The starting design is a 93-residue helical minibinder that lays its first, second and fourth helices against a mostly helical patch of a bacterial protein, the putative L-lactate dehydrogenase operon regulatory protein. Every structure and binding effect here is computed, not measured.

Target sequence: MADDPDYSFDILEARYAIEASTAWHAAMRATPGDKEKIQLCFEATLSEDPDIASQADVRFHLAIAEASHNIVLLQTMRGFFDVLQSSVKHSRQRMYLVPPVFSQLTEQHQAVIDAIFAGDADGARKAMMAHLSFVHTTMKRFDERSGSPRTDYPPAR

Starting binder: ESYYRRILRVLKRLFKYLVEQNKSGKSNKKKIARQLGGLFAFAIYLAQENDDDNDEIAKFIEEILQYFEDNDFDYDDDFEELLEYFRRNFRRR

A model of the two together, with the target as the first chain:
Amino acid sequence: MADDPDYSFDILEARYAIEASTAWHAAMRATPGDKEKIQLCFEATLSEDPDIASQADVRFHLAIAEASHNIVLLQTMRGFFDVLQSSVKHSRQRMYLVPPVFSQLTEQHQAVIDAIFAGDADGARKAMMAHLSFVHTTMKRFDERSGSPRTDYPPAR
Amino acid sequence: ESYYRRILRVLKRLFKYLVEQNKSGKSNKKKIARQLGGLFAFAIYLAQENDDDNDEIAKFIEEILQYFEDNDFDYDDDFEELLEYFRRNFRRR
Repeated sequence: MADDPDYSFDILEARYAIEASTAWHAAMRATPGDKEKIQLCFEATLSEDPDIASQADVRFHLAIAEASHNIVLLQTMRGFFDVLQSSVKHSRQRMYLVPPVFSQLTEQHQAVIDAIFAGDADGARKAMMAHLSFVHTTMKRFDERSGSPRTDYPPAR
Repeated sequence: ESYYRRILRVLKRLFKYLVEQNKSGKSNKKKIARQLGGLFAFAIYLAQENDDDNDEIAKFIEEILQYFEDNDFDYDDDFEELLEYFRRNFRRR
């Protein structure tokens, strides 16, 4: 179940819908304490240890869900990560080991933070969707078998 | 096929997996309860995002709740809050 690539992609698609909403609501509802926790989680994603960075990535997304102050959204996100814990960690570790990808993830996380802290709900949603689209495209490239990579990234939004 | 239909199929597969994990006794029962709570929350989300009354989503929500009751899972405060949210927003169809 957790090792099925198609299953992981289906969950990632579900995350688009949920995390667009968590980012949007977090921009409107984050308390100063929420912002501090989001910032600390982001800083932990900068670790040189891919295990630490990938776990911090999970906590970063959960901190945004907490900042949405919506129990349905938060519990959905907790369920996703709890069910897929090893699969999600493994996929993110692979990404954190590739320097151009690591840099892109960091820039995307910063863009989400900037929008949330500015109270820019539409901007936060767009930044989160762009980030998850990048994750989706990157995971597909890592799973390619033919050696003929799909070079197109998702269109910027 | 609609986005919600694809996602619902994924959630149903997850539910069957969690049921099998619970029956096997190999997984911590509190962990399974938390995971089932996440499925319940997402099913509620799908029902809210689908303005058309979708009997399949509603049936799945009730199936999860029935499984919780039949298997004597301990509810934590977060699940109780989510259940109250569901009852308040969906109890009169």

The binder's first helix runs along target Tyr7, Asp10 and Glu13. Its second sets Phe42 and Tyr45 against a largely nonpolar surface around target Ile18, while binder Arg34 and Gln35 reach target Asp82. The fourth covers target Ile71, Val72 and Gln75. All changes are in the binder, and each mutant is built on and compared with the best design so far.

Arg6Lys leaves predicted binding about the same and is not kept. Either side chain forms a salt bridge from the first helix to target Glu13, so a positive charge of either shape seems adequate. Binder Tyr3 stops packing against that glutamate, at no evident cost.

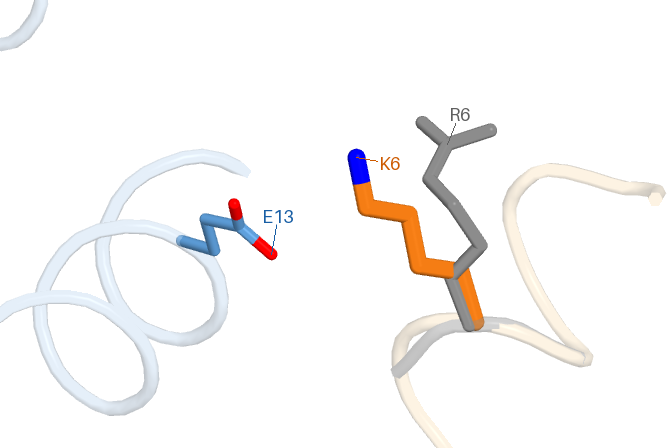
Arg6Lys beside target Glu13, with the old binder overlaid on the new pose, the old side chain gray, the new one orange and the target blue. Only one of the repeated predictions is pictured each time, with dashes for its possible hydrogen bonds; only those that persist from model to model count as bonds in the text.

Tyr17Phe/Gln35Arg makes no real difference to predicted affinity, and neither change stays. Position 17 in the first helix loses its contact with target Met1. In the second helix, arginine does what glutamine did, hydrogen bonding to the backbone of target Asp82 and lying against it and target Val83. The added charge finds no salt bridge.

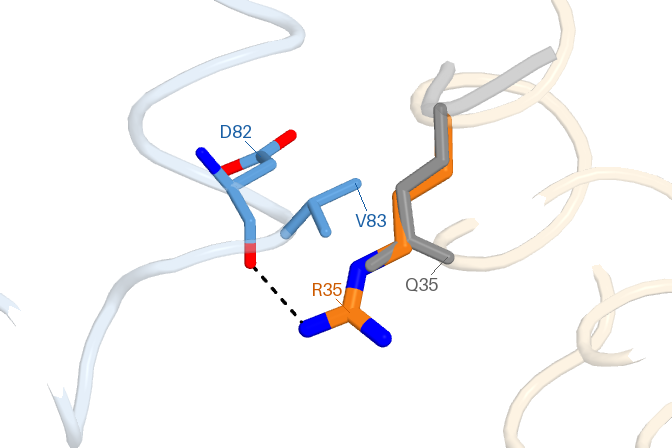
Gln35Arg with target Asp82 and Val83.

With Arg34Leu, predicted binding is stronger, and this becomes the best design so far. This second-helix position gives up a salt bridge to target Asp82 and rests against target Arg78 instead. Leucine may suit the hydrocarbon stem of that arginine, and it also removes a positive charge from beside another. A salt bridge is not automatically the best use of a position.

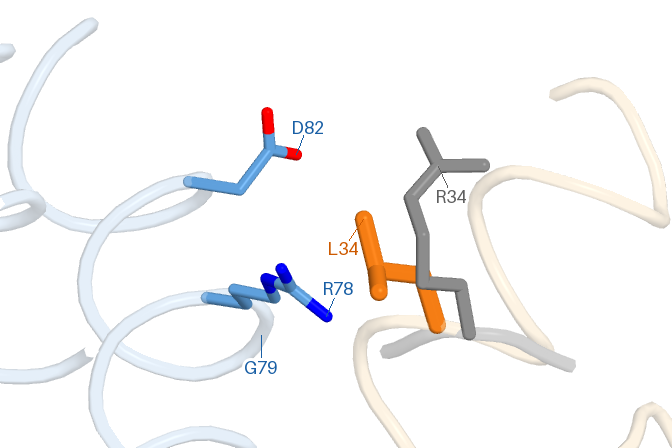
Arg34Leu near target Arg78, Gly79 and Asp82.

Tyr45Phe/Leu82Ala is expected to reduce affinity and is dropped. Binder Tyr45 had covered target Ile18 and Leu73, while Leu82 in the fourth helix met target Ile71, Val72 and Gln75. The mutant cannot be placed reliably on the target, so its contacts are unknown. Shortening the leucine plausibly costs hydrophobic burial, but that cannot be separated from losing the tyrosine hydroxyl.

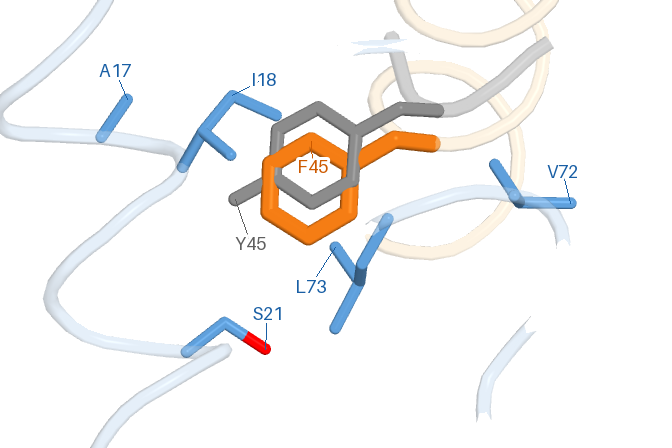
Tyr45Phe among target Ala17, Ile18, Ser21, Val72 and Leu73.

Phe42Leu brings a large predicted loss, so phenylalanine stays. Its ring sits among target Ala14, Ile18, Thr76 and Phe80, and its backbone hydrogen bonds to that threonine. No trustworthy binding arrangement emerges with leucine. The likely reading is that hydrophobicity alone is insufficient, and this site needs the reach and broad face of the ring.

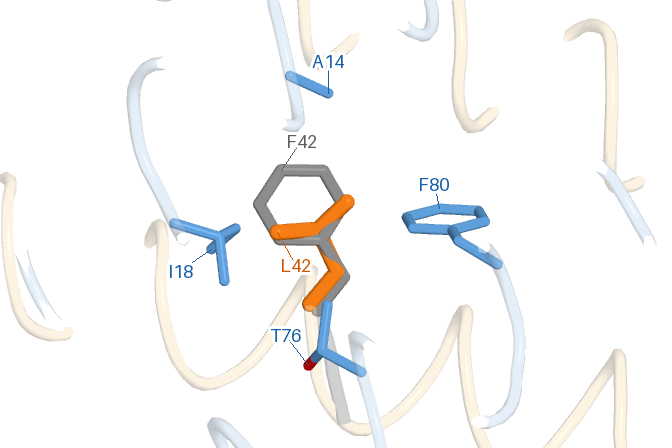
Phe42Leu with target Ala14, Ile18, Thr76 and Phe80.

Tyr45Arg is predicted to destabilize the complex and is set aside. The binder's placement is again uncertain, leaving only the old contacts to reason from. Target Ile18 and Leu73 offer a greasy surface that probably suits an aromatic ring better than a flexible, charged side chain.

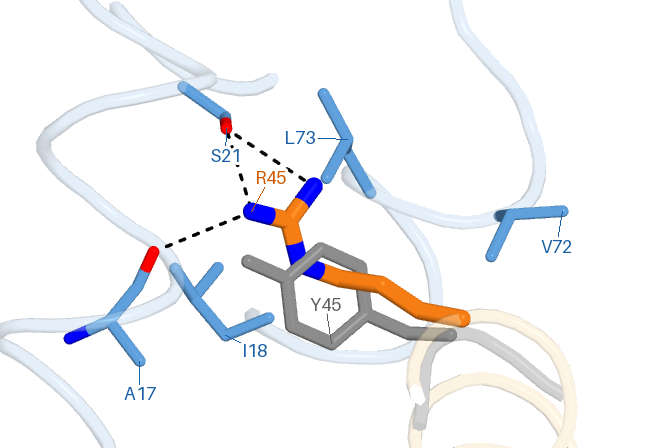
Tyr45Arg alongside target Ala17, Ile18, Ser21, Val72 and Leu73.

For Arg6Val, predicted binding is weaker, and arginine remains. The salt bridge to target Glu13 disappears, and the short valine only grazes that residue. Since lysine kept the bridge and was tolerated, this position appears to favor a long, positively charged side chain.

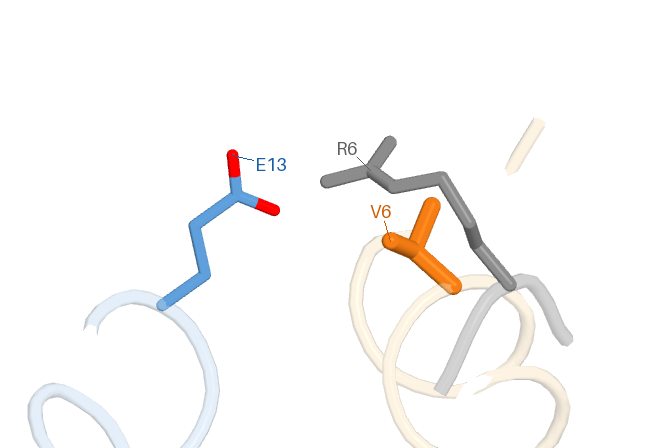
Arg6Val next to target Glu13.

Arg13Lys is essentially neutral in the prediction and is not adopted. In the best design so far, this first-helix arginine pairs with target Asp4, whereas lysine leans on target Tyr7. The two interactions may be of similar worth, or neither may contribute much.

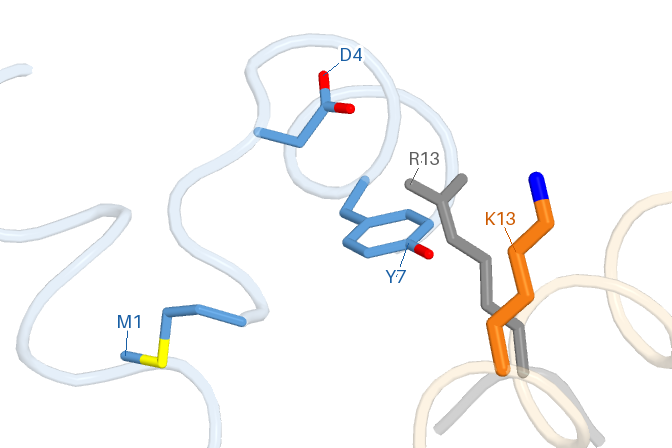
Arg13Lys with target Met1, Asp4 and Tyr7.

Glu20Arg/Asp78Asn gives a large predicted gain, and both changes join Leu34 in the best design so far. In the fourth helix, binder Asp78 had formed a salt bridge with target Arg78; the neutral asparagine settles against target Ile71 and Gln75. Binder Leu39 also picks up a contact with target Phe80, suggesting a snugger fit. Position 20 in the first helix has no lasting target contact before or after, but reversing its charge could affect the binder's fold or long-range electrostatics. The credit therefore belongs to the pair.

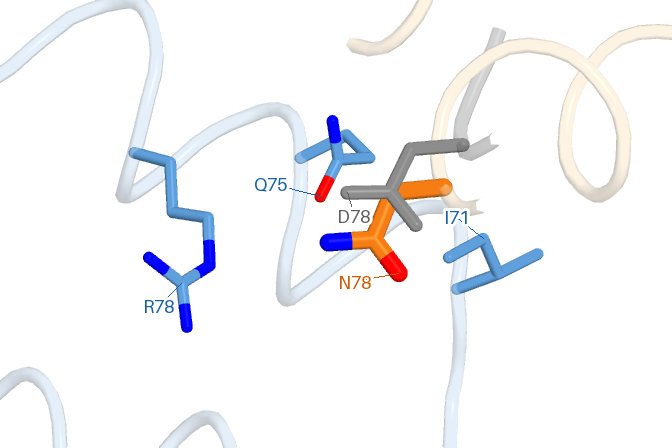
Asp78Asn beside target Ile71, Gln75 and Arg78.

Phe42Leu, repeated on this new background, is expected to reduce affinity sharply and is rejected. This time the contacts are visible: leucine still meets target Thr76 and Phe80 but loses target Ala14 and Ile18. Phenylalanine spans both helical stretches of the target, which probably explains its value.

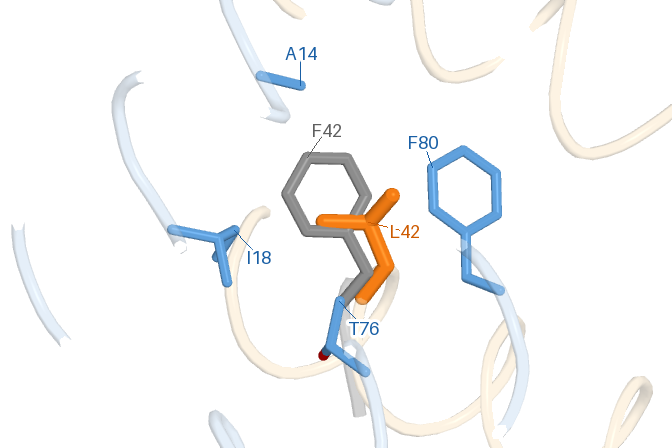
Phe42Leu amid target Ala14, Ile18, Thr76 and Phe80.

Arg13Val/Asn78Gln makes predicted binding much weaker, and neither change is kept. Valine touches target Tyr7, as arginine does on this background. Glutamine stays against target Ile71 and forms hydrogen bonds to target Gln75 and Arg78, while binder Leu34 gains contact with target Asp82. However, binder Val10, Leu39 and Tyr85 lose their packing against target Ile11, Phe80 and Ile71, respectively. That scattered loss of nonpolar contact may outweigh the new hydrogen bonds, though either change could be responsible.

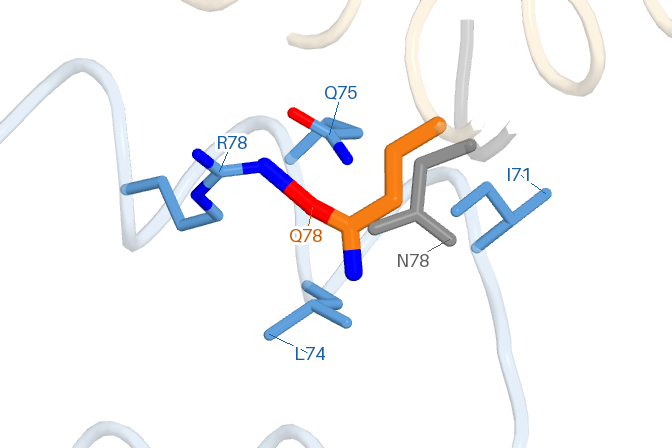
Asn78Gln with target Ile71, Leu74, Gln75 and Arg78.

Gln35Asn is a predicted loss, so glutamine is retained. Asparagine offers the same amide on a side chain one methylene shorter, and both residues lie against target Val83. The contacts do not explain the difference.

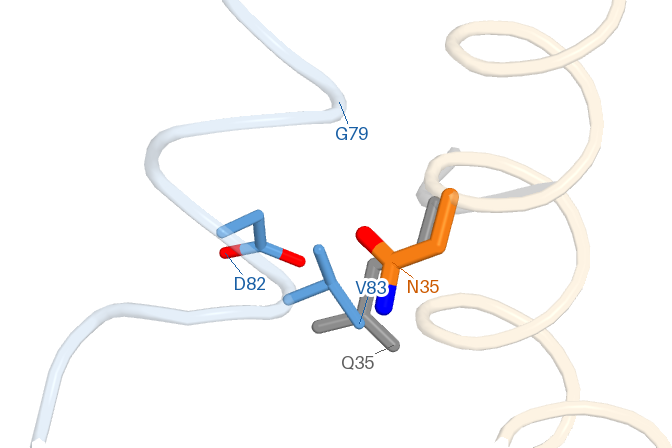
Gln35Asn near target Gly79, Asp82 and Val83.

Leu14Ala is predicted to destabilize the complex substantially and is discarded. This first-helix leucine only brushes target Ala2, Tyr7, Ile11 and Val83, and alanine makes no consistent contact. Such light touches hardly account for so large an effect. Leucine may fill space between the proteins or help hold the binder's own helices in position.

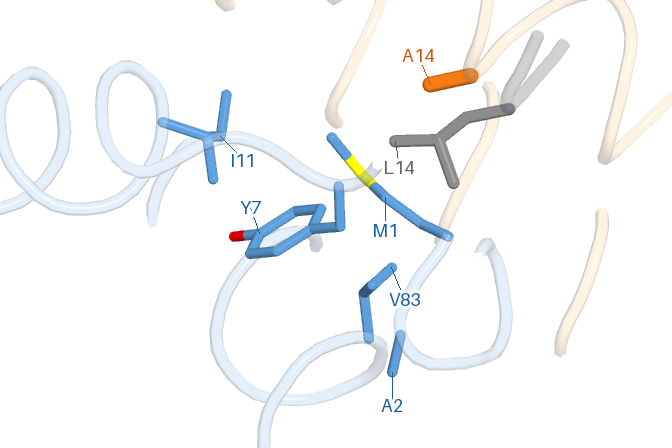
Leu14Ala with target Met1, Ala2, Tyr7, Ile11 and Val83.

Val10Ile is expected to enhance affinity and is carried forward. Both side chains reach from the first helix to target Tyr7 and Ile11, so isoleucine's extra carbon probably fills the same nonpolar space more completely. Binder Asp76, in a loop, also gains a salt bridge to target Arg78, which may contribute.

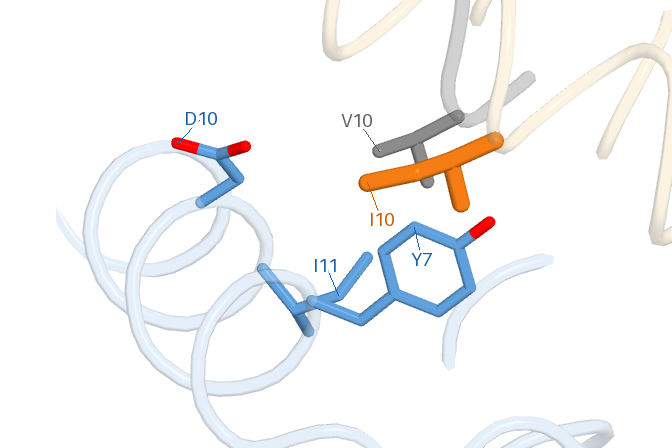
Val10Ile beside target Tyr7, Asp10 and Ile11.

With Phe42Ala, predicted binding is far weaker, and the change is dropped. Alanine keeps the backbone hydrogen bond and packing with target Thr76 but loses target Ala14, Ile18 and Phe80, and the binder shifts. Its Tyr3 leaves target Asp10 and Glu13 for target Ala17, while its Arg6 pairs with target Glu13. As with leucine, the result suggests that the full ring is needed to anchor the interface.

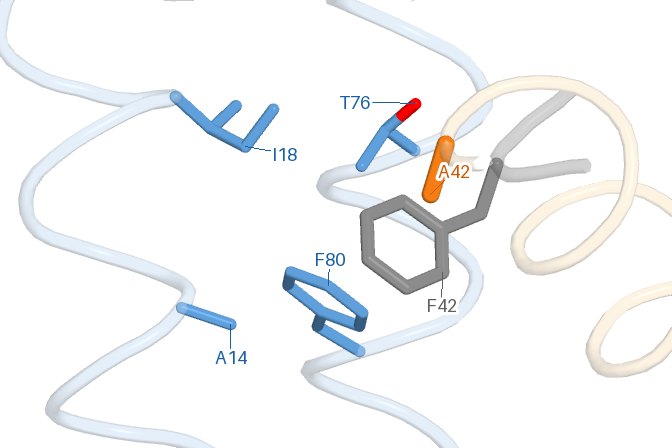
Phe42Ala among target Ala14, Ile18, Thr76 and Phe80.

Arg13Lys/Tyr45Phe produces a large predicted loss and is not kept. Binder Arg13 had packed against and hydrogen bonded to target Tyr7, which lysine scarcely reaches. Binder Phe45 retains target Ile18 and Leu73 and adds target Ala17 and Ser21. Elsewhere, binder Tyr3 loses its hold on target Asp10 and Glu13, while binder Arg6 gains a salt bridge to target Glu13 and binder Tyr17 meets target Met1. It is tempting to blame the missing hydroxyl, but Arg13Lys was neutral on an earlier background, and Tyr45Phe is never tested alone.

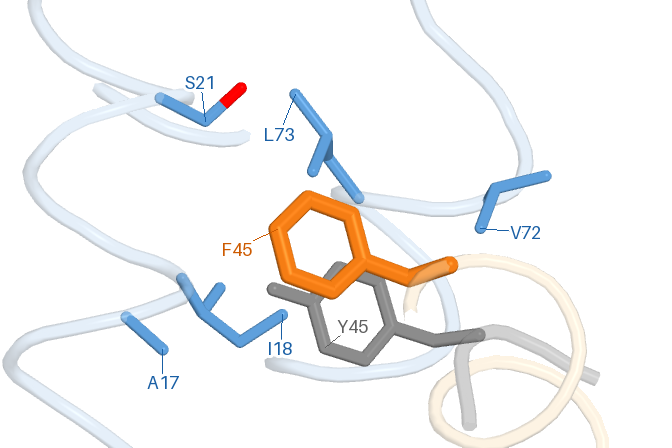
Tyr45Phe with target Ala17, Ile18, Ser21, Val72 and Leu73.

The best design overall carries Val10Ile/Glu20Arg/Arg34Leu/Asp78Asn. Its predicted binding is much stronger than the starting design's, and its interface is modelled with confidence.

Final binder: ESYYRRILRILKRLFKYLVRQNKSGKSNKKKIALQLGGLFAFAIYLAQENDDDNDEIAKFIEEILQYFEDNDFDYDDNFEELLEYFRRNFRRR

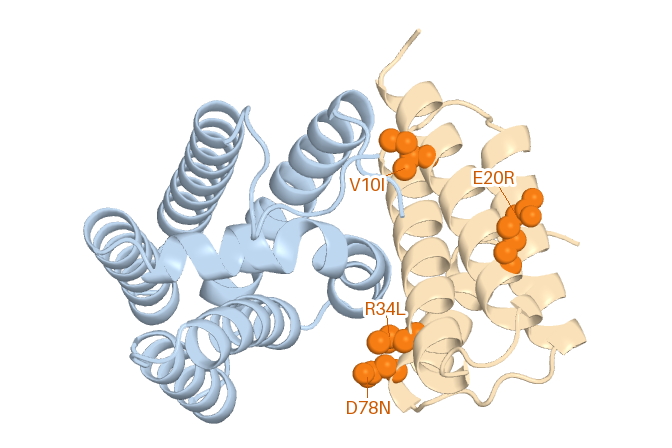
The final complex, with the target pale blue, the binder pale orange and the side chains that differ from the start as orange spheres.

For this target, the predictions favor a hydrophobic center built around binder Phe42, spanning from target Ala14 and Ile18 to target Thr76 and Phe80. Around it, they favor leucine at binder position 14, isoleucine at 10 against target Tyr7 and Ile11, and tyrosine at 45 over target Ile18 and Leu73. Binder Leu82 looks worth keeping, although it was only changed as part of a pair.

Near target Arg78, the predictions prefer leucine at binder position 34 and asparagine at 78, the latter supported only together with binder Arg20. Binder position 6 suits arginine or lysine, and 35 suits glutamine over the shorter asparagine. They argue against shrinking the nonpolar side chains at 14 and 42, putting arginine at 45, or assuming that an extra hydrogen bond or salt bridge will make up for lost packing.